The target is a eukaryotic protein with a thioredoxin domain. The site is mostly loops, mixing a greasy stretch near the N-terminus with an exposed tryptophan and several acidic residues.

Target sequence: MGGCVGKVLLLFDQSRRDEEEKLDYKGGNVHIINSKEIWDQKIAEANRDGKTVVANFSASWCGPCRVIAPIYAEMSKTYPQLMFLTIDVDDLVDFSSSWDIRATPTFFFLKDGQQVDKLVGANKPELEKKVQAIANNS

The binder is a nanobody, numbered sequentially along its chain, like the target.

Starting binder: QVQLVESGGGLVQAGGSLRLSCAASGSTGSLGLMGWYRQAPGKQRDFLAVIMRVGGADYADSVKGRFTISRDNAKNTAYLQMNSLKVEDTAVYYCAANTKTRPSSVYWGQGTQVTVSS

Here is the predicted structure of the unmutated complex.
Amino acid sequence: MGGCVGKVLLLFDQSRRDEEEKLDYKGGNVHIINSKEIWDQKIAEANRDGKTVVANFSASWCGPCRVIAPIYAEMSKTYPQLMFLTIDVDDLVDFSSSWDIRATPTFFFLKDGQQVDKLVGANKPELEKKVQAIANNS
Amino acid sequence: QVQLVESGGGLVQAGGSLRLSCAASGSTGSLGLMGWYRQAPGKQRDFLAVIMRVGGADYADSVKGRFTISRDNAKNTAYLQMNSLKVEDTAVYYCAANTKTRPSSVYWGQGTQVTVSS
Repeated sequence: MGGCVGKVLLLFDQSRRDEEEKLDYKGGNVHIINSKEIWDQKIAEANRDGKTVVANFSASWCGPCRVIAPIYAEMSKTYPQLMFLTIDVDDLVDFSSSWDIRATPTFFFLKDGQQVDKLVGANKPELEKKVQAIANNS
Repeated sequence: QVQLVESGGGLVQAGGSLRLSCAASGSTGSLGLMGWYRQAPGKQRDFLAVIMRVGGADYADSVKGRFTISRDNAKNTAYLQMNSLKVEDTAVYYCAANTKTRPSSVYWGQGTQVTVSS
């Protein structure tokens, strides 16, 4: 499970360029959730449209999150029958705490307002497998 | 800019406890991870613990079970509760933090001395 808590934190390489480490969802159909209100709106939209939601709780300081972000964006184009969301845990601390987020990235799979699956960490093969399974059952 | 100030260090007998505090000030709105390190004389600086804004934490194996990191986001303060202290825990303890906007850049405190006597 490739996740971000302390053991991968390298607080010390001052020579690294931060712009190369940004979360990059460019070119995809990933919805950025920056408030509880927007979250509620997107969940209601997904439920009306019969779409399963993939929700990615991530952080800007998280290396594995940066690696998986463009893959996540590509999946959002490959599976238009699903709704892909991203939440920065540092922007929505109370909300993210209510989901018991202990590591990033953490992916939840939601159908009709209920969690149907969860993946902790940036495991690309497992994410693809779970996304494919959910998309095929829709 | 972020400034970090540690407090709570001192002299303690083996088996005792101390609680360190690290108060952040300045442009703390983008404060990200906070952590604790220590450096004993003649040794390299060692990682001890780190904590996310949402409360997820991790520890070096050498202190797991004895040390607990916590934080109060409203006060921009991190804490290190150190229990069952040993002479080998004697070191200068440093607080560290990064920011959401520049996660590869690290701010360090001045350090606080912890001395554990037998």

All structures and effects on binding are computed estimates, untested by experiment. Each step is compared with the baseline, the best design so far.

## Step 1: position 54

Is predicted binding enhanced by changing valine 54 to threonine in CDR2? Yes, it is enhanced. Valine rests against target Val93, whereas the similarly sized threonine hydrogen-bonds to the backbone of target Ile101. That bond plausibly explains the gain, and Thr54 joins the baseline.

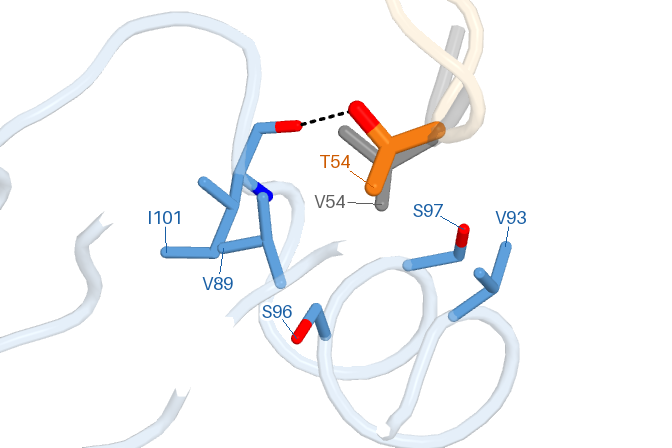
Valine 54 to threonine near target Val93 and Ile101, with the old side chain gray, the new orange and target residues blue. In every panel, a dashed line is a polar contact in that particular model; the description keeps to bonds found in a majority of the models.

## Step 2: position 103

Would changing proline 103 to tyrosine in CDR3 make predicted binding weaker or stronger? Weaker, most likely. Both residues touch target Ser60 and Trp61. Tyrosine adds a hydrogen bond to target Arg66, but binder positions 103 and 104 both lose hold of target Glu21, perhaps the greater cost. Proline stays.

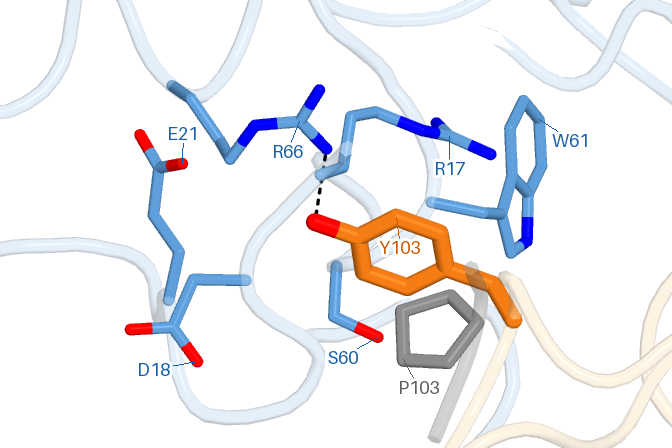
Proline 103 to tyrosine near target Glu21, Ser60, Trp61 and Arg66.

## Step 3: position 55

Does changing glycine 55 to tyrosine in CDR2 help or harm? It harms predicted binding greatly. Glycine's backbone hydrogen-bonds to target Arg102, which tyrosine only grazes. The loop may need glycine's small size or flexibility, and we keep it.

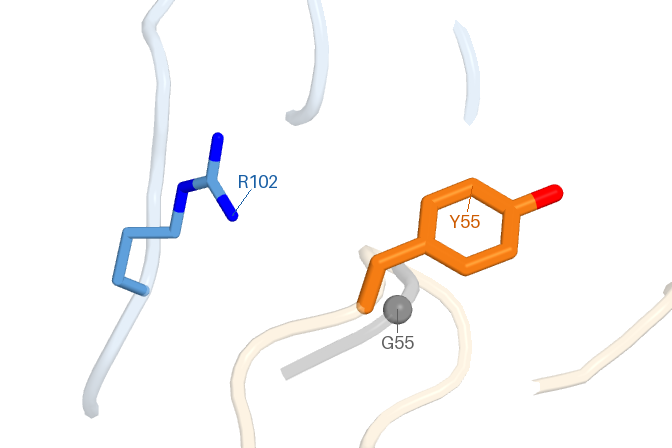
Glycine 55 to tyrosine beside target Arg102.

## Step 4: position 32

What happens when CDR1 carries glycine 32 to valine? Binding is predicted to improve. Glycine hardly reaches target Trp61 and Asp90, while valine sits against both, apparently filling a gap. Binder Arg53 also gains a hydrogen bond to the Asp90 backbone, though Lys100 loses its bond to target Ser60. Val32 is carried forward.

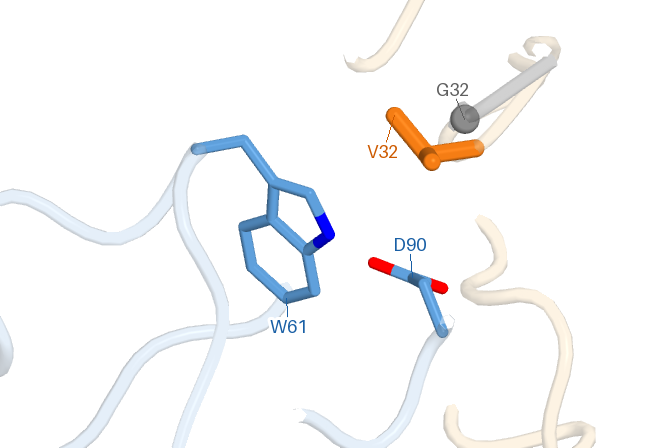
Glycine 32 to valine beside target Trp61 and Asp90.

## Step 5: position 32

Does changing valine 32 to phenylalanine enhance predicted binding? No, it is sharply diminished. The ring meets the same target residues, Trp61 and Asp90, but binder Lys100 loses its salt bridge to target Asp88. Extra bulk may disturb the neighbors, so valine remains.

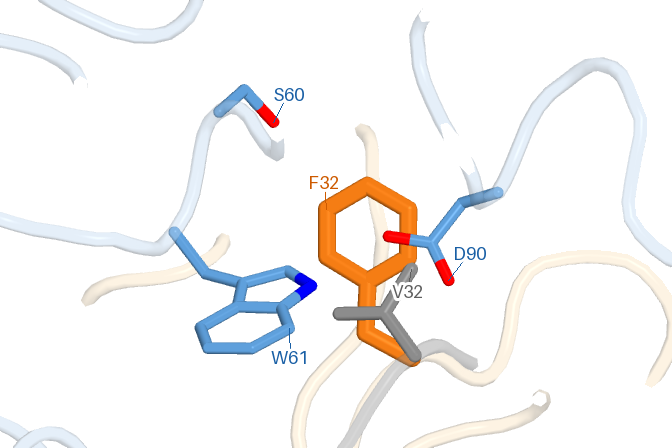
Valine 32 to phenylalanine near target Ser60, Trp61 and Asp90.

## Step 6: positions 32 and 55

Would valine 32 to tyrosine, with glycine 55 to aspartate, make predicted binding weaker or stronger? Far weaker, most likely. Tyr32 still touches target Trp61 and Asp90, and Asp55 keeps the backbone bond to target Arg102. Yet the binder shifts, losing hydrophobic contacts with target Val8, Leu11 and Phe12. Either substitution could be responsible, and neither is kept.

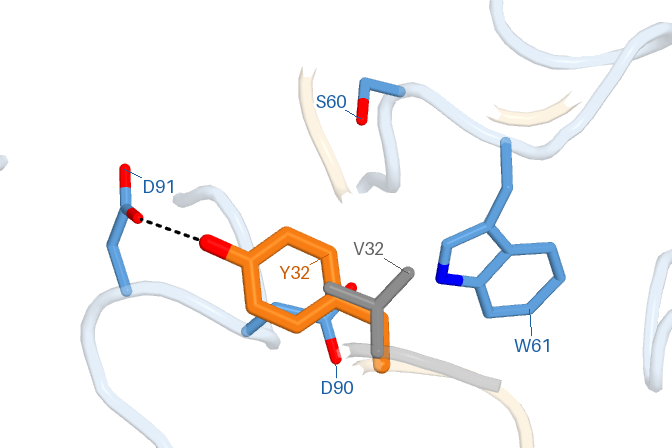
Valine 32 to tyrosine near target Trp61, Asp90 and Asp91.

## Step 7: positions 55 and 103

Do glycine 55 to phenylalanine and proline 103 to arginine together help or harm? They do great harm in the prediction, which finds no reliable placement for the binder. Gly55 bonds to target Arg102 in the baseline, where Pro103 now lacks a stable contact. Step 3 casts suspicion on the ring at 55, without isolating it. We discard both.

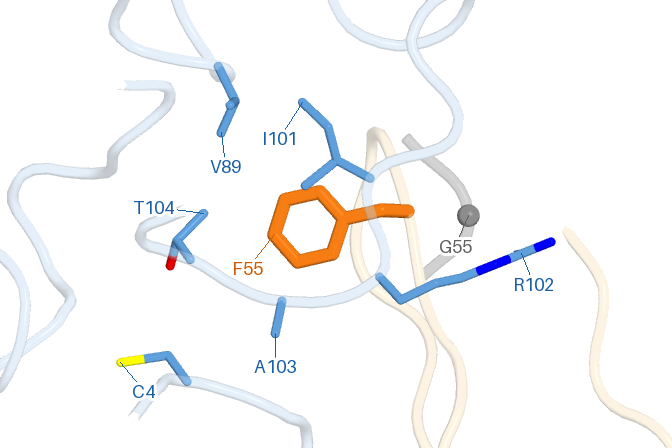
Glycine 55 to phenylalanine near target Ile101, Arg102 and Ala103.

## Step 8: positions 103 and 105

What happens when CDR3 carries proline 103 to tyrosine and serine 105 to histidine? Binding is expected to improve. The binder shifts, and where proline had no lasting contact, tyrosine lies against target Glu20, Ser60, Trp61 and Arg66, hydrogen-bonding to Arg66 and the Glu21 backbone. Neither residue at 105 steadily touches the target.

Why the difference from step 2? Both Val32 and His105 are new since then, so either might let tyrosine settle differently. Tyr103 and His105 enter the baseline together.

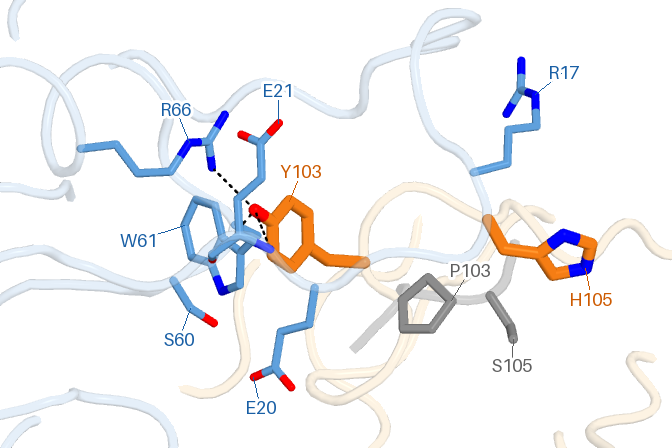
Proline 103 to tyrosine and serine 105 to histidine near target Glu20, Glu21, Trp61 and Arg66, with the old binder laid onto the new pose.

## Step 9: position 54

Is predicted binding enhanced by threonine 54 to alanine? No, it falls steeply. Threonine touches target Ser96 and bonds to the Ile101 backbone; alanine offers only a backbone bond to target Ser97. Binder Gly55 also loses its bond to target Arg102, suggesting that threonine positions the loop. Thr54 stays.

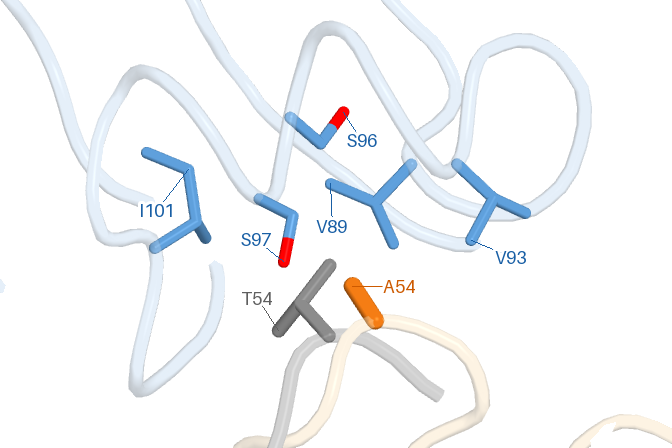
Threonine 54 to alanine near target Ser96, Ser97 and Ile101.

## Step 10: position 54

Would threonine 54 to isoleucine make modeled binding weaker or stronger? Weaker, most likely. Isoleucine nestles against target Val89, Val93, Ser97 and Ile101, but has no hydroxyl for the Ile101 bond, and the Gly55 bond disappears too. Broader packing seems not to compensate, so we retain threonine.

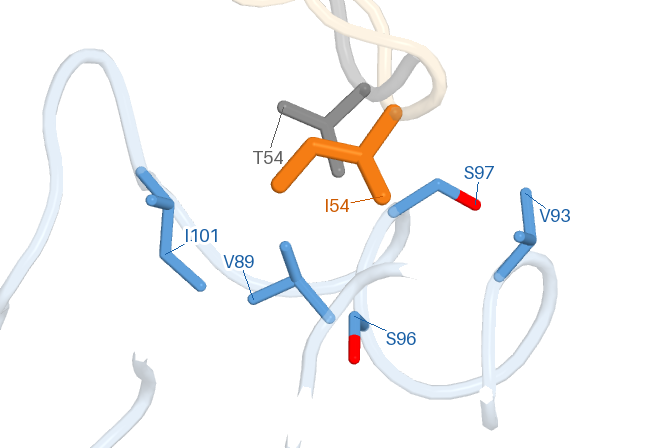
Threonine 54 to isoleucine near target Val89, Val93, Ser97 and Ile101.

## Step 11: position 104

Does serine 104 to proline in CDR3 help or harm? It harms predicted binding severely. Serine leans on target Arg17, while proline merely brushes target Gln14. Neighboring Tyr103 loses target Glu20, Glu21 and Ser60, perhaps because proline's rigid backbone reshapes the loop. Serine remains.

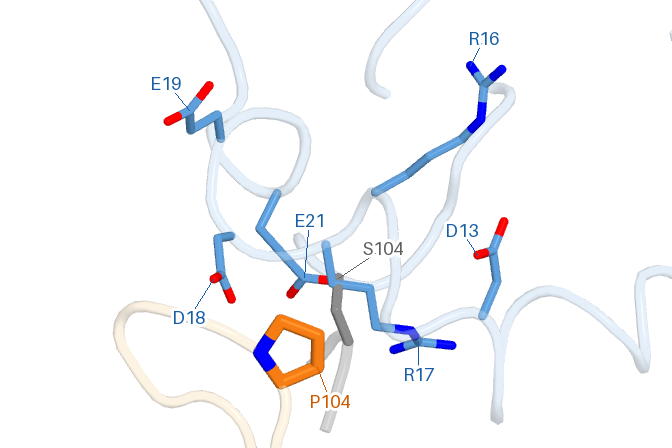
Serine 104 to proline near target Arg16, Arg17 and Asp18.

## Step 12: positions 53 and 55

What happens when CDR2 carries arginine 53 to leucine and glycine 55 to arginine? Predicted binding deteriorates drastically. In the baseline, Arg53 holds target Asp90 and Val93, and Gly55 bonds to target Arg102. The variant has no trustworthy pose, so contacts cannot apportion the blame. Both are dropped.

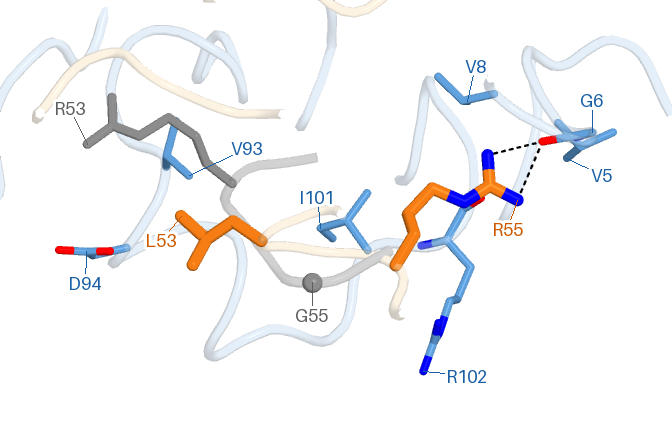
Arginine 53 to leucine and glycine 55 to arginine near target Val93, Asp94 and Arg102.

## Step 13: position 98

Does asparagine 98 to arginine in CDR3 enhance predicted binding? No, it is essentially unaltered. Asparagine only skims target Trp61. Arginine forms a salt bridge with target Glu21, bonds to the Leu11 backbone and touches Phe12. However, binder Tyr103 loses target Glu20, Glu21 and Ser60, so gains and losses may cancel. The baseline stands.

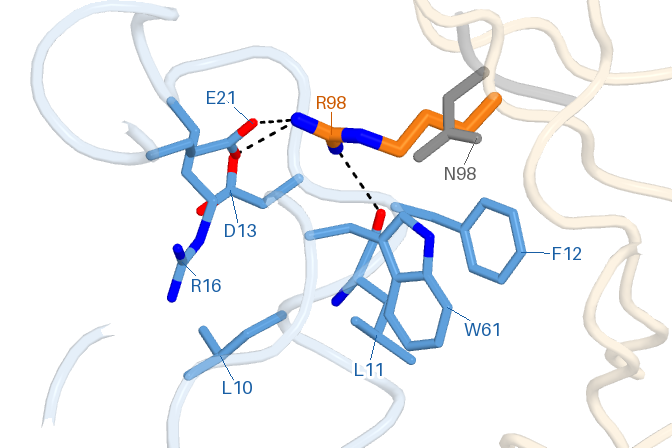
Asparagine 98 to arginine near target Leu11, Phe12, Glu21 and Trp61.

## Step 14: position 54

Would threonine 54 to valine make computed binding weaker or stronger? Weaker, most likely. Valine touches target Val89 and Val93, but the bonds from position 54 to target Ile101 and from Gly55 to target Arg102 vanish. Since valine has nearly threonine's shape, this points to the hydroxyl. We keep Thr54.

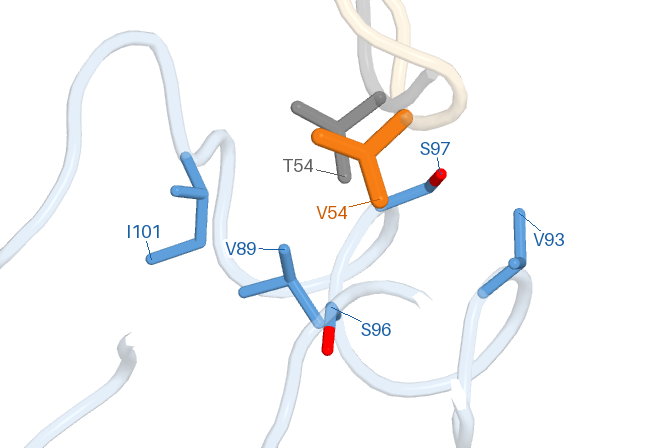
Threonine 54 to valine near target Val89, Val93 and Ile101.

## Step 15: position 100

Does lysine 100 to asparagine in CDR3 help or harm? It harms predicted binding greatly. Salt bridges to target Asp88 and Asp91 give way to a hydrogen bond with target Ser60, and binder Tyr103 loses part of its grip. This acidic patch appears to want a long, positive side chain, and lysine stays.

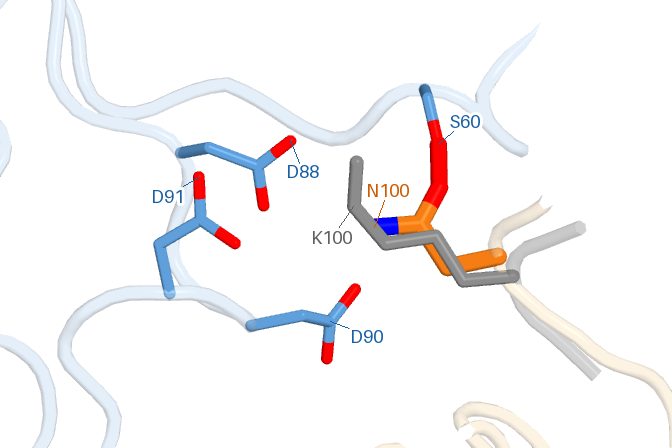
Lysine 100 to asparagine near target Ser60, Asp88 and Asp91.

## Step 16: positions 54 and 103

What happens with threonine 54 to valine plus tyrosine 103 to proline? Binding is predicted to deteriorate sharply. Val54 again trades the bond to target Ile101 for packing, and Pro103 retains only target Trp61 among tyrosine's partners. The drop exceeds that for valine alone, suggesting that Tyr103 contributes in this baseline. Neither substitution is adopted.

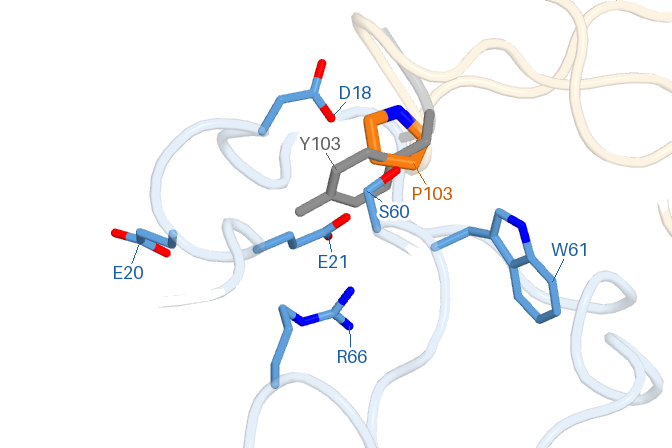
Tyrosine 103 to proline near target Glu20, Glu21, Trp61 and Arg66.

## Step 17: position 53

Is predicted binding enhanced by arginine 53 to tyrosine? No, it is greatly diminished. Tyrosine keeps target Val93 but loses the packing and hydrogen bond with Asp90, while binder Tyr103 lets go of target Arg66. Arginine's reach and charge plausibly suit this acidic region better, and it remains.

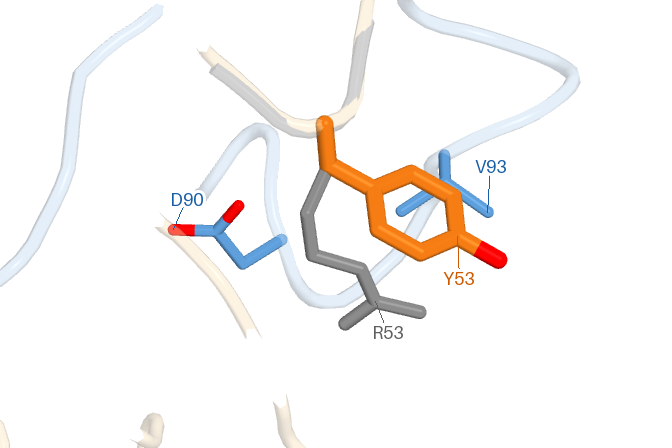
Arginine 53 to tyrosine beside target Asp90 and Val93.

## What the target wants

The best design comes from step 8. It carries Val32, Thr54, Tyr103 and His105, and is predicted to bind far better than the start.

Final binder: QVQLVESGGGLVQAGGSLRLSCAASGSTGSLVLMGWYRQAPGKQRDFLAVIMRTGGADYADSVKGRFTISRDNAKNTAYLQMNSLKVEDTAVYYCAANTKTRYSHVYWGQGTQVTVSS

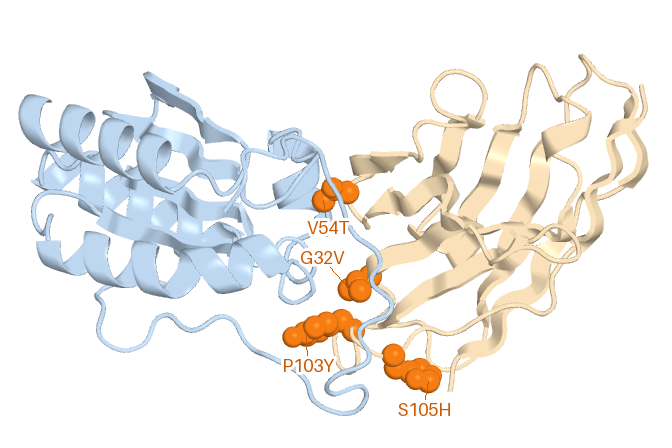
The final complex, target pale blue and binder pale orange, with side chains that differ from the start as orange spheres.

The predictions favor a compact hydrophobic side chain at binder position 32, against target Trp61, and threonine at 54, bonding to the target's Ile101 backbone. They favor long, positive residues facing the target's aspartates: Arg53 at Asp90, and Lys100 at Asp88 and Asp91. Tyr103 suits the surface between target Glu21, Trp61 and Arg66, though its benefit appears only alongside Val32 and His105. Binder Leu33, Tyr37, Val50 and Val106 cover the target's greasy N-terminal stretch, but are not varied here.

The same predictions argue for keeping glycine at 55, and for avoiding aromatic rings at 32 and 53, side chains without a hydroxyl at 54, loss of the charge at 100, and proline at 104.